The starting design was a nanobody modelled against the 50S ribosomal subunit-associated GTPase HflX from Micromonospora, possibly a single domain of that protein. All structures and effects were computed, with nothing measured in the laboratory. Numbering is sequential along each chain, not by an antibody scheme.

Target sequence: MLAGVDVALVGLFSAKDKEFGRKLDLLAASVEARGGHVVSRHVQRRGVSSGGVDKMATPFSRRTLLSPGKAREVADACRACGVGVAIFANPLTDHQRAVLNDMFGCLVISGEDLR

Starting nanobody: QVQLQESGGGLVQPGGSLRLSCAASGFTFSDALMRWYRQAPGEEREFVAFISPSGRSTNYADSVKGRFTISRDNGKNTLYLQMNSLKPEDTAVYFCVALNLKILASWGQGTQVTVSS

The predicted pose of the binder on its target:
């Protein structure tokens, strides 16, 4: 249950992913169905190697998924908006969750954790 | 069963102090991120303070910085909020909230704090 909790959505997407907005819309609907309120969306895009058609983005960081600058930007926004839960469209390792929990000052989960 | 029970609220004069407690059970307290929120009548609830599971990291709303201190005692499964230099605008119901991967979010019942002359 996410009742009464303000939520930030976060995603790292390939620059060739034309459906990232739709993916975030579906995640937002899942949050609202659980009583949460989406208050911000944070997107980082990453270019793919030449000749690649893969829509999955390579992580900028194994610790946070995001570039250090972007991770800090999201953390600052989460604190400013009083975000209780940040939900990544991407899967996260346990290590990434722990690092991001501390950095963002809120619970950090993936879309799979909503199940 | 997750349970969060706030206590320590009451009526206090401006400039006074109160210490709120939140007793927790039914989950591993030392694994949870803990927060205080407040809600005044007719207003949306407002974030007040956050503390990490270990107690090493804290953050505060600008409106309470320097006056409120969040702390936790993981040995007693208890969260605290020390409120000093209280103002009439601090009047609200104060809620503790536990956040972890397993339960996501769980809210206490709230305790009333009233600051008036």
């Amino acid at each position: 249950m996410l009742a009464g909790v303000d939520v930030a959505l976060v995603g790292l997407f390939s620059a060739k992913d034309k459906e990232f907005g739709r993916k975030l819309d579906l995640l937002a609907a899942s949050v609202e169905a659980r009583g949460g309120h989406v208050v911000s969306r944070h997107v980082q895009r990453r270019g793919v190697s030449s000749g690649g058609v893969d829509k999955m983005a390579t992580p900028f960081s194994r610790r946070t998924l995001l570039s250090p600058g972007k991770a800090r930007e999201v953390a600052d926004a989460c604190r400013a908006c009083g975000v209780g839960v940040a939900i990544f469209a991407n899967p996260l390792t346990d290590h990434q969750r722990a690092v991001l929990n501390d950095m963002f000052g809120c619970l950090v989960i993936s879309g799979e954790d909503l199940r | 069963q997750v349970q969060l029970q706030e206590s320590g609220g009451g009526l206090v004069q401006p400039g006074g102090s109160l210490r709120l407690s939140c007793a927790a059970s039914g989950f591993t307290f030392s694994d949870a991120l803990m927060r205080w929120y407040r809600q005044a009548p007719g207003e949306e609830r407002e974030f007040v303070a956050f503390i990490s599971p270990s107690g090493r990291s804290t953050n505060y709303a600008d409106s309470v910085k320097g006056r409120f201190t969040i702390s936790r005692d993981n040995g007693k499964n208890t969260l605290y909020l020390q409120m000093n230099s209280l103002k009439p605008e601090d009047t609200a119901v104060y809620f503790c909230v536990a956040l972890n991967l397993k339960i996501l979010a769980s809210w206490g019942q709230g305790t009333q704090v009233t600051v008036s002359s």

In CDR1, Leu33 lay against the target's Asn101, Cys106 and Leu107, while Arg35 hydrogen-bonded to the backbone of its loop residues Gly82, Val83 and Gly105. In CDR2, Phe50 covered target Gly105 and Asn59 met target Arg79. CDR3 placed Leu99 against the target's Gly84 and Leu107, and Leu101 against its Arg97, Ile109 and Asp113. The nanobody's Leu104, Ala105 and framework Trp107 held the target's N-terminus, and framework Phe47 rested on target Gly82.

## Positions 99 and 101

The CDR3 swaps Leu99→Phe and Leu101→Val were together predicted to improve binding. Phe99 kept the target's Gly84 and Leu107 and also reached its Val5 and Val85, while the shorter Val101 retained target Ile109 and Asp113 but lost Arg97. Nanobody Arg35 exchanged its bond to target Gly82 for contact with Cys106, and nanobody Leu104 reached target Leu114. The ring plausibly filled a hydrophobic patch better, although the swaps were not separated. This variant became the current lead.

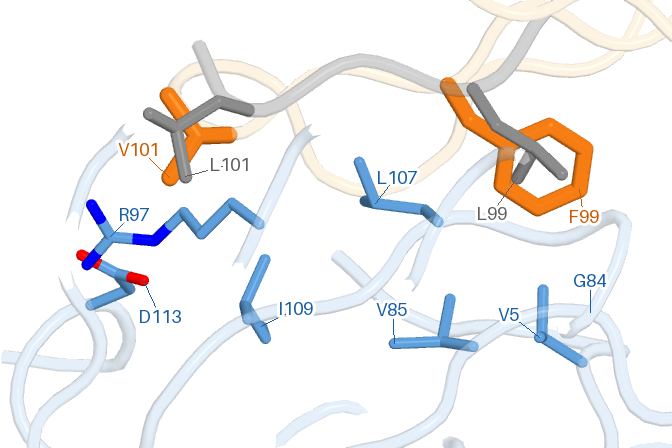
Leu99→Phe and Leu101→Val near target Val5, Val85, Leu107 and Ile109, with old side chains gray, new ones orange and target residues blue. These views use one predicted model apiece and draw its polar contacts as dashes; some don't hold up in repeat predictions, and the text doesn't count them.

## Position 99

With Phe99→Tyr, computed binding went down. Tyrosine touched the same target residues, Val5, Gly84, Val85 and Leu107, so the contacts alone did not explain the loss. Its hydroxyl may have been costly to bury among nonpolar groups. Phe99 stayed.

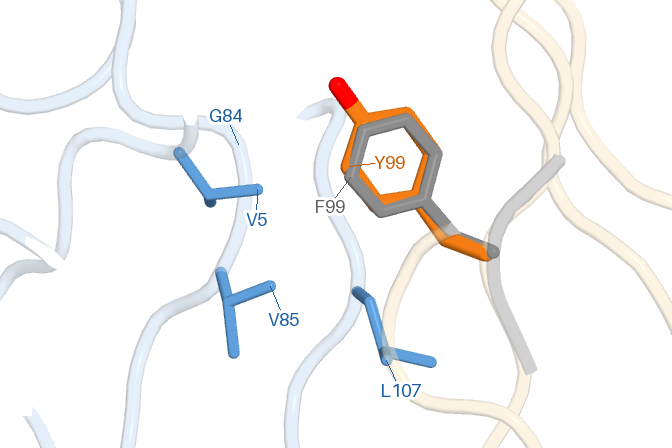
Phe99→Tyr beside target Val5, Gly84, Val85 and Leu107.

## Positions 50 and 99

Combining Phe50→Leu with Phe99→Ser was predicted to impair binding severely, and the model could no longer place the nanobody reliably. The pair removed the rings lying over target Gly105 and the patch around target Val85. Serine probably left that patch unfilled, but either swap could have contributed, and both were dropped.

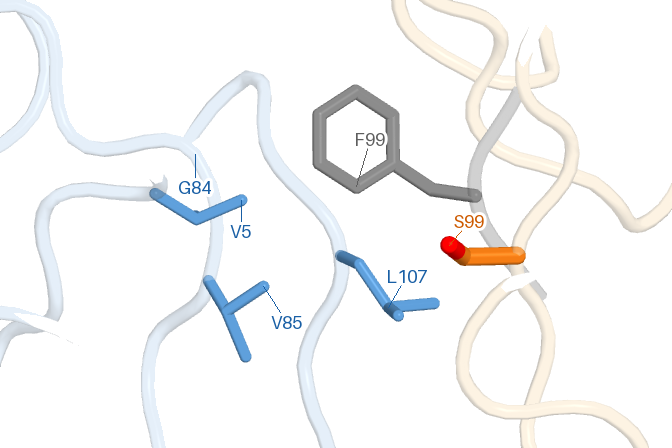
Phe99→Ser with target Val5, Gly84, Val85 and Leu107.

## Positions 35 and 50

The variant carrying Arg35→Leu and Phe50→Thr underperformed greatly in silico and was set aside. It had no dependable pose. Leucine's side chain cannot replace arginine's hydrogen bonds to the target backbone at Val83 and Gly105, and threonine offers less surface to cover Gly105, so the pair may have loosened that loop from two sides.

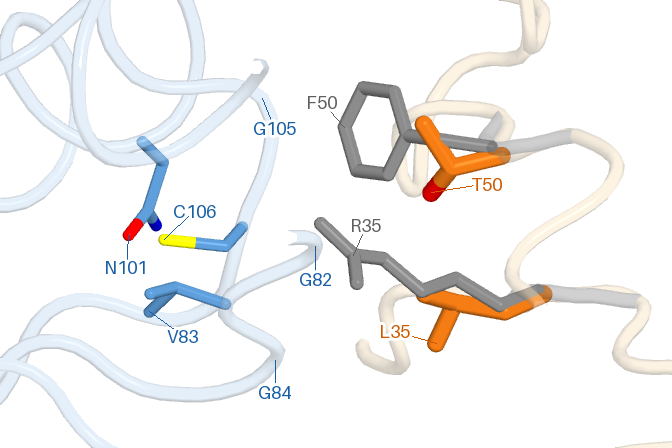
Arg35→Leu and Phe50→Thr, laid onto the earlier design's pose, near target Val83, Gly105 and Cys106.

## Positions 33 and 99

Leu33→Tyr together with Phe99→Leu was predicted to be harmful. Tyr33 preserved the old contacts and added a hydrogen bond to target Asn101, and the nanobody's Arg35 and Phe47 re-engaged target Gly82. However, Leu99 fell short of target Val5 and Val85, and Arg35 left target Cys106. Lost hydrophobic contact may have outweighed the gains, though Tyr33 was not tested alone. The current lead stood.

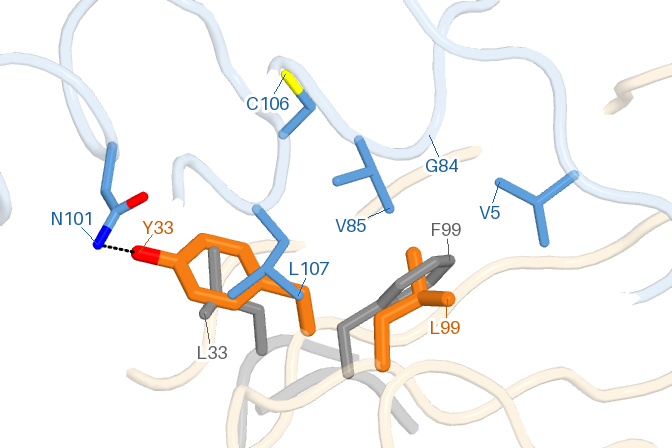
Phe99→Leu and Leu33→Tyr among target Val5, Val85, Asn101 and Leu107.

## Positions 50, 57, 59 and 100

Phe50→His, Ser57→Asn, Asn59→Gly and Asn100→Met jointly left computed binding about level. His50 still covered target Gly105, Asn57 hydrogen-bonded to target Asp102, Gly59 gave up a marginal contact with target Arg79, and Met100 only brushed target Leu107, as before. Elsewhere, nanobody Leu33 lost target Asn101 and Leu107, and nanobody Arg35 lost Cys106. Gains and losses may have cancelled, and none of the swaps was kept.

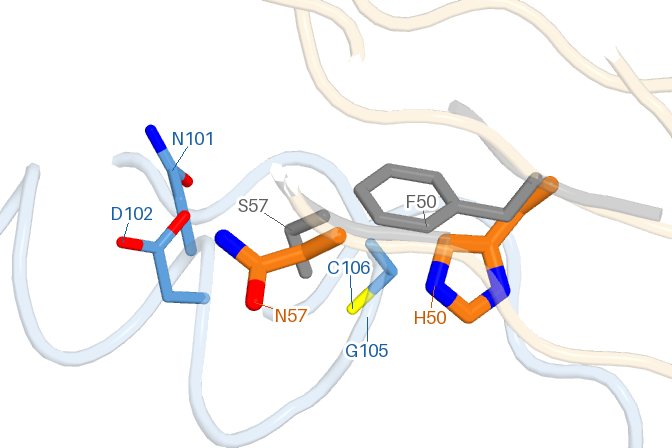
Phe50→His and Ser57→Asn near target Asn101, Asp102, Gly105 and Cys106.

## Positions 52 and 59

In CDR2, Ser52→Ala with Asn59→Asp was predicted to be harmless but brought no advantage. Ala52 grazed target Asp102 as serine had, Asp59 formed a salt bridge with target Arg79, and nanobody Leu33 slipped off target Asn101. A salt bridge at an interface's edge often yields little because water competes for both charges. The pair was not adopted.

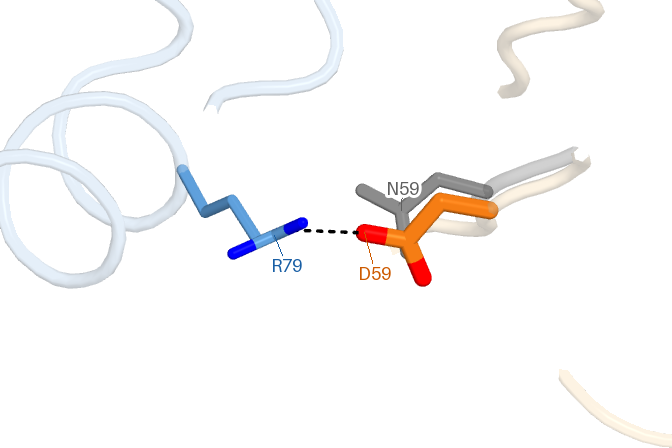
Asn59→Asp beside target Arg79.

## Positions 57 and 99

Computed binding fell steeply with Ser57→Asn and Phe99→Trp, and no credible complex emerged. Asn57 had been tolerated in an earlier combination, so suspicion fell on tryptophan, which may be too bulky for the space between target Val5, Val85 and Leu107. Both swaps were discarded.

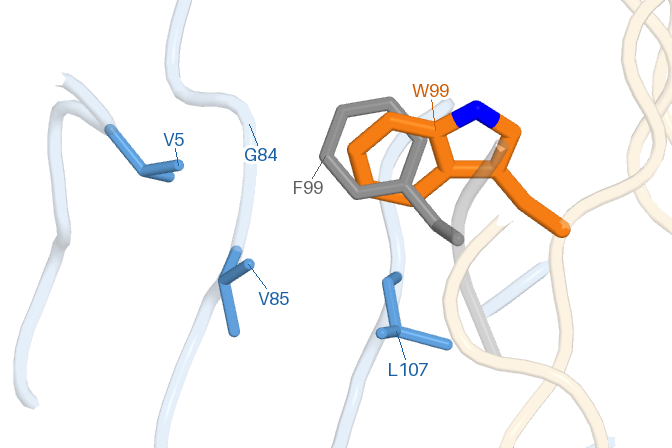
Phe99→Trp against target Val5, Gly84, Val85 and Leu107.

## Position 35

On its own, Arg35→Asn was predicted to impair binding. Arginine had bonded to the target backbone at Val83 and Gly105 and leaned on Cys106, whereas asparagine, probably too short, made no lasting contact. The nanobody's framework Tyr37 and Phe47 engaged target Gly82, apparently without making up the loss. The current lead kept Arg35.

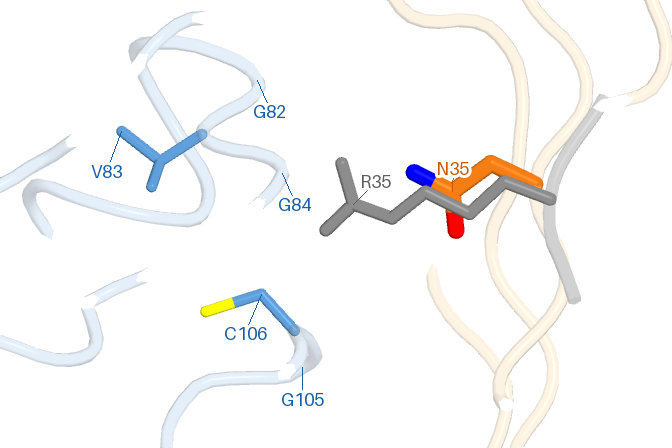
Arg35→Asn near target Gly82, Val83, Gly105 and Cys106.

## Positions 57 and 99 again

Ser57→Phe paired with Phe99→Trp was predicted to be very harmful and was not retained. The nanobody's placement became uncertain, leaving no new contacts to interpret. Tryptophan had now given this result with different partners at position 57, strengthening the inference that it fitted the hydrophobic patch poorly.

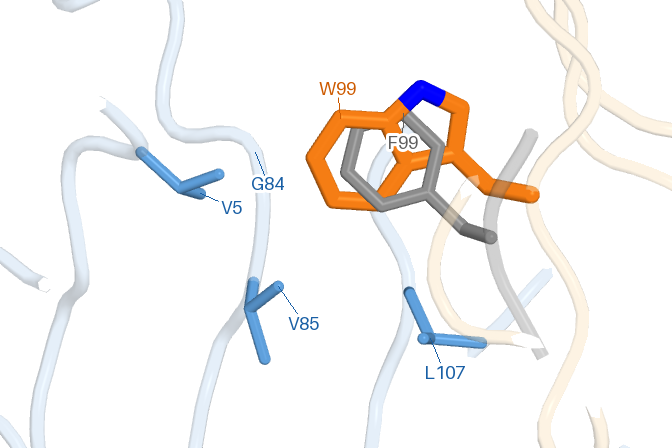
Phe99→Trp amid target Val5, Gly84, Val85 and Leu107.

## Position 57

Ser57→Arg made no appreciable difference to computed binding. Arginine rested against target Asp102, which serine had only skimmed, but formed no salt bridge despite the opposite charges. The cost of restraining a long, flexible side chain may have offset the added contact. Ser57 remained.

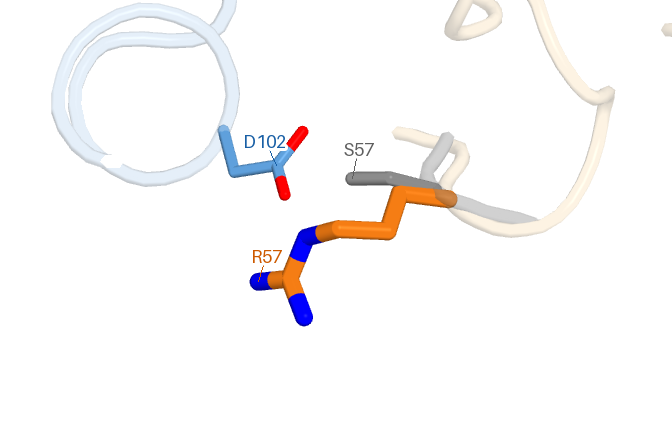
Ser57→Arg beside target Asp102.

## Position 99 again

After Phe99→Arg, computed binding dropped sharply and the model found no convincing arrangement. The swap put a charge where phenylalanine had met the target's Val5, Val85 and Leu107, side chains that cannot compensate for stripping water from it. The current lead was unchanged.

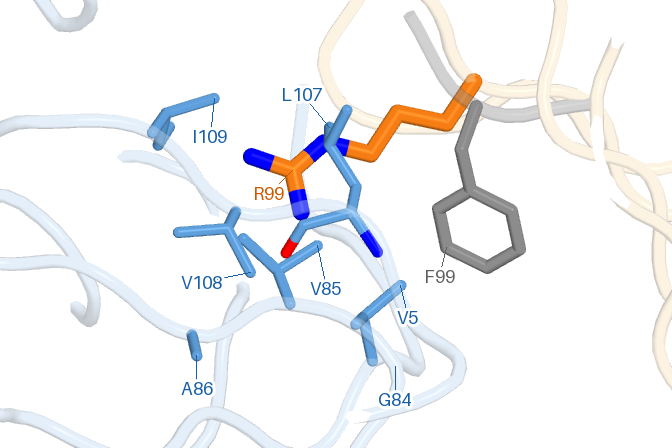
Phe99→Arg, laid onto the earlier design's pose, near target Val5, Val85, Leu107 and Ile109.

## Position 52

Ser52→Asn was predicted to be helpful. Serine had hardly reached Asp102, on a target helix, whereas asparagine hydrogen-bonded to it. A slightly longer side chain with an amide donor suits a carboxylate, and with no other contact changing, this bond was the likely source of the gain. Asn52 entered the current lead.

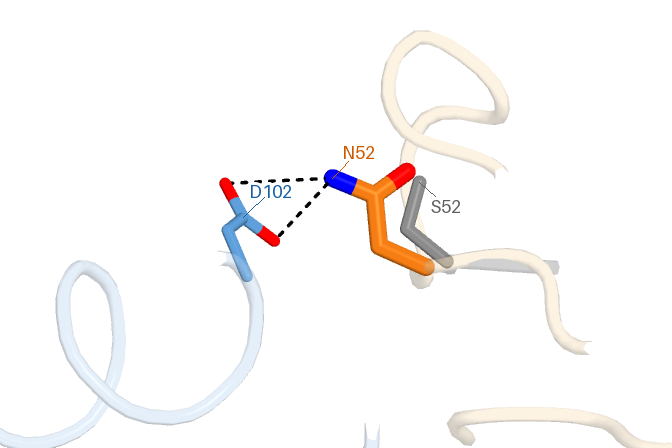
Ser52→Asn beside target Asp102.

## Position 57 again

The Ser57→Val variant outperformed the current lead in silico and replaced it. Valine turned a glancing contact with target Asp102 into close packing. Arginine had also reached that residue without benefit, so valine's compact, rigid shape may have mattered, or perhaps the presence of nanobody Asn52, which the arginine variant lacked.

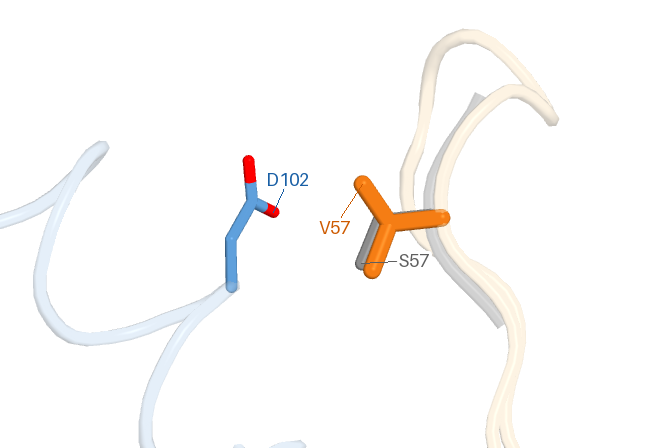
Ser57→Val next to target Asp102.

## Positions 100, 103, 104 and 105

Together, the CDR3 swaps Asn100→Val, Ile103→Leu, Leu104→Val and Ala105→Trp were predicted to impair binding greatly, and no trustworthy pose remained. Positions 103 and 105 had made backbone hydrogen bonds with target Met1, while Leu104 had nestled against the target's Met1, Leu2 and Leu114. Shortening position 104 or enlarging position 105 could have upset this arrangement, but no single swap could be blamed. All were dropped.

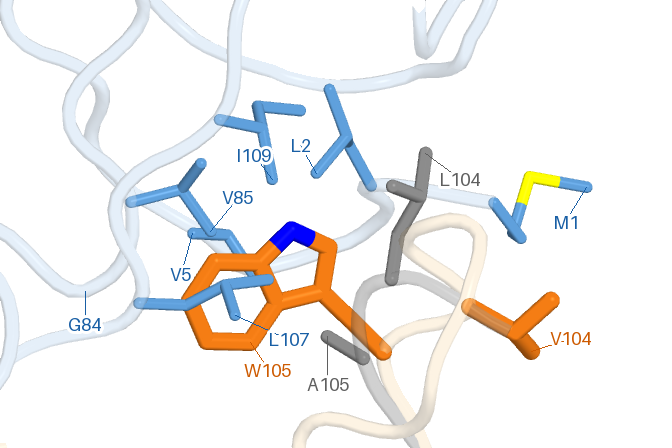
Ala105→Trp and Leu104→Val, laid onto the earlier design's pose, near target Met1, Leu2 and Val5.

## Position 35 again

Arg35→Asp underperformed by a wide margin in silico, with no settled binding mode. Aspartate is short, cannot ordinarily donate hydrogen bonds, and would probably face the target's backbone carbonyls at Val83 and Gly105 with an unfavorable negative charge. The swap was rejected.

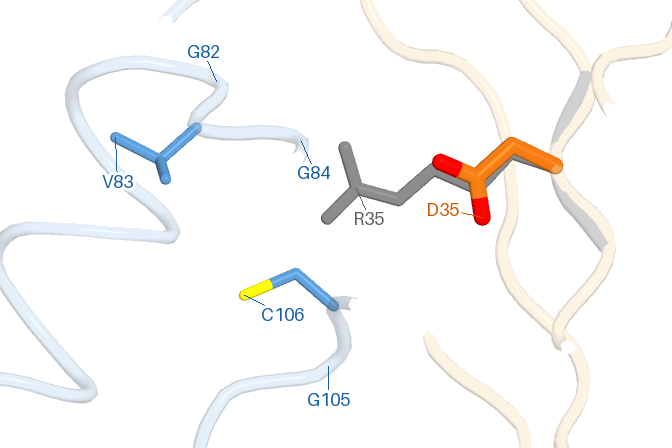
Arg35→Asp, laid onto the earlier design's pose, near target Val83, Gly105 and Cys106.

## Position 56

The CDR2 swap Arg56→Ser was predicted to be neutral. Neither side chain made persistent contact with the target, consistent with a position outside the interface. The current lead retained Arg56.

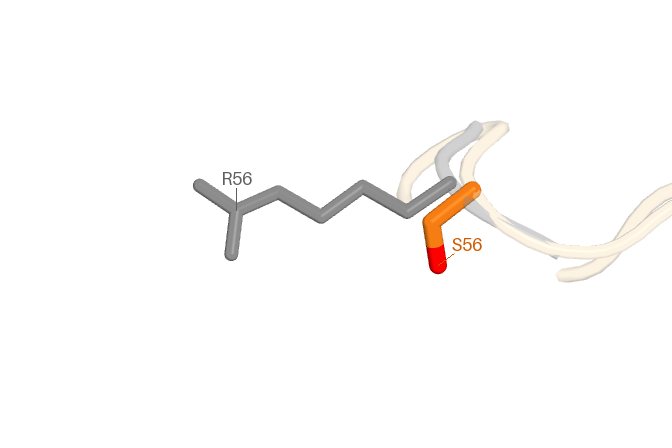
Arg56→Ser, with no target residue close enough to be drawn.

## Position 103

With Ile103→Trp, computed binding was essentially unchanged. The hydrogen bond to target Met1 ran between backbones and survived, which probably explains the tolerance for a much larger side chain. Nanobody Phe50 gained contact with target Cys106 to no evident effect, and the swap was not kept.

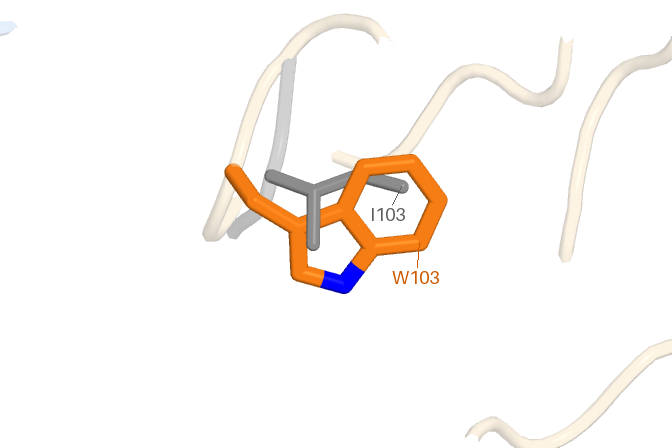
Ile103→Trp, with no target residue near enough to be shown.

## Positions 35, 53, 59 and 103

Computed binding went up with Arg35→His, Pro53→Ser, Asn59→Ser and Ile103→Met. His35 kept the bond to the target backbone at Gly105 but lost Val83 and Cys106, while the nanobody's Tyr37 bonded to the backbone of target Gly82 and its Phe47 settled against that residue. Position 53 stayed clear of the target, Ser59 shed faint contacts, Met103 preserved the bond to target Met1, and nanobody Leu33 lost target Cys106.

The same framework contacts had accompanied Asn35, which lacked the Gly105 bond, so histidine may have made room for them while still anchoring the loop. No swap was isolated, however, and all were carried forward.

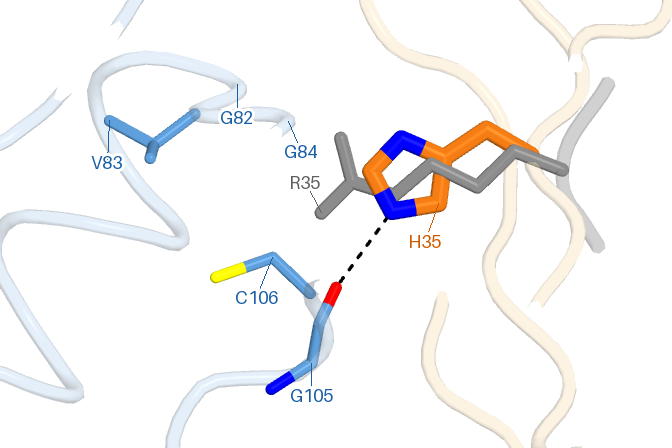
Arg35→His near target Gly82, Val83, Gly105 and Cys106.

## The resulting design and the target's preferences

That variant was the best overall, with a confidently modelled interface and predicted binding far better than at the start. It carried His35, Asn52, Ser53, Val57, Ser59, Phe99, Val101 and Met103.

Final nanobody: QVQLQESGGGLVQPGGSLRLSCAASGFTFSDALMHWYRQAPGEEREFVAFINSSGRVTSYADSVKGRFTISRDNGKNTLYLQMNSLKPEDTAVYFCVAFNVKMLASWGQGTQVTVSS

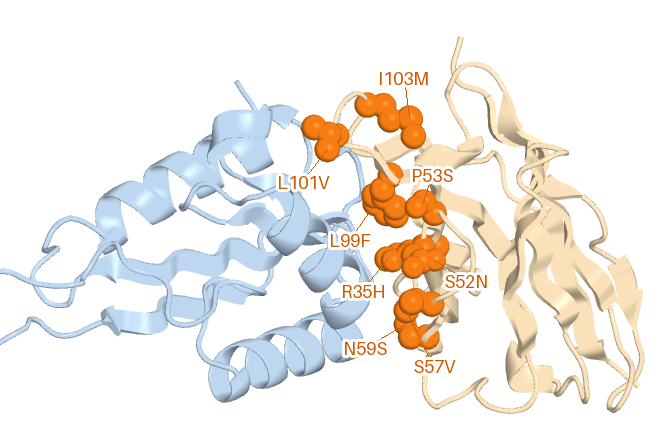
The whole final complex, with the target pale blue, the nanobody pale orange and side chains differing from the start as orange spheres.

The predictions favored phenylalanine at nanobody position 99, filling the patch formed by target Val5, Gly84, Val85 and Leu107. At position 35 they favored a donor able to reach the backbone of target Gly105, either arginine or, in the final combination, histidine, with nanobody Tyr37 and Phe47 engaging target Gly82. Target Asp102 was best met by an amide at position 52 and compact valine at 57.

Around these sites, the preferred design kept Leu33 against target Asn101 and Leu107, a ring at 50 over target Gly105, and Val101 against target Asp113. Its Arg45, Trp107 and residues 103 to 105 held the target's N-terminus through backbone hydrogen bonds and hydrophobic contact. Positions 56, 59 and the side chain of 103 appeared permissive.

The predictions argued against smaller, bulkier, polar or charged replacements for Phe99, against asparagine, aspartate and probably leucine at 35, and against remodelling the end of CDR3 wholesale.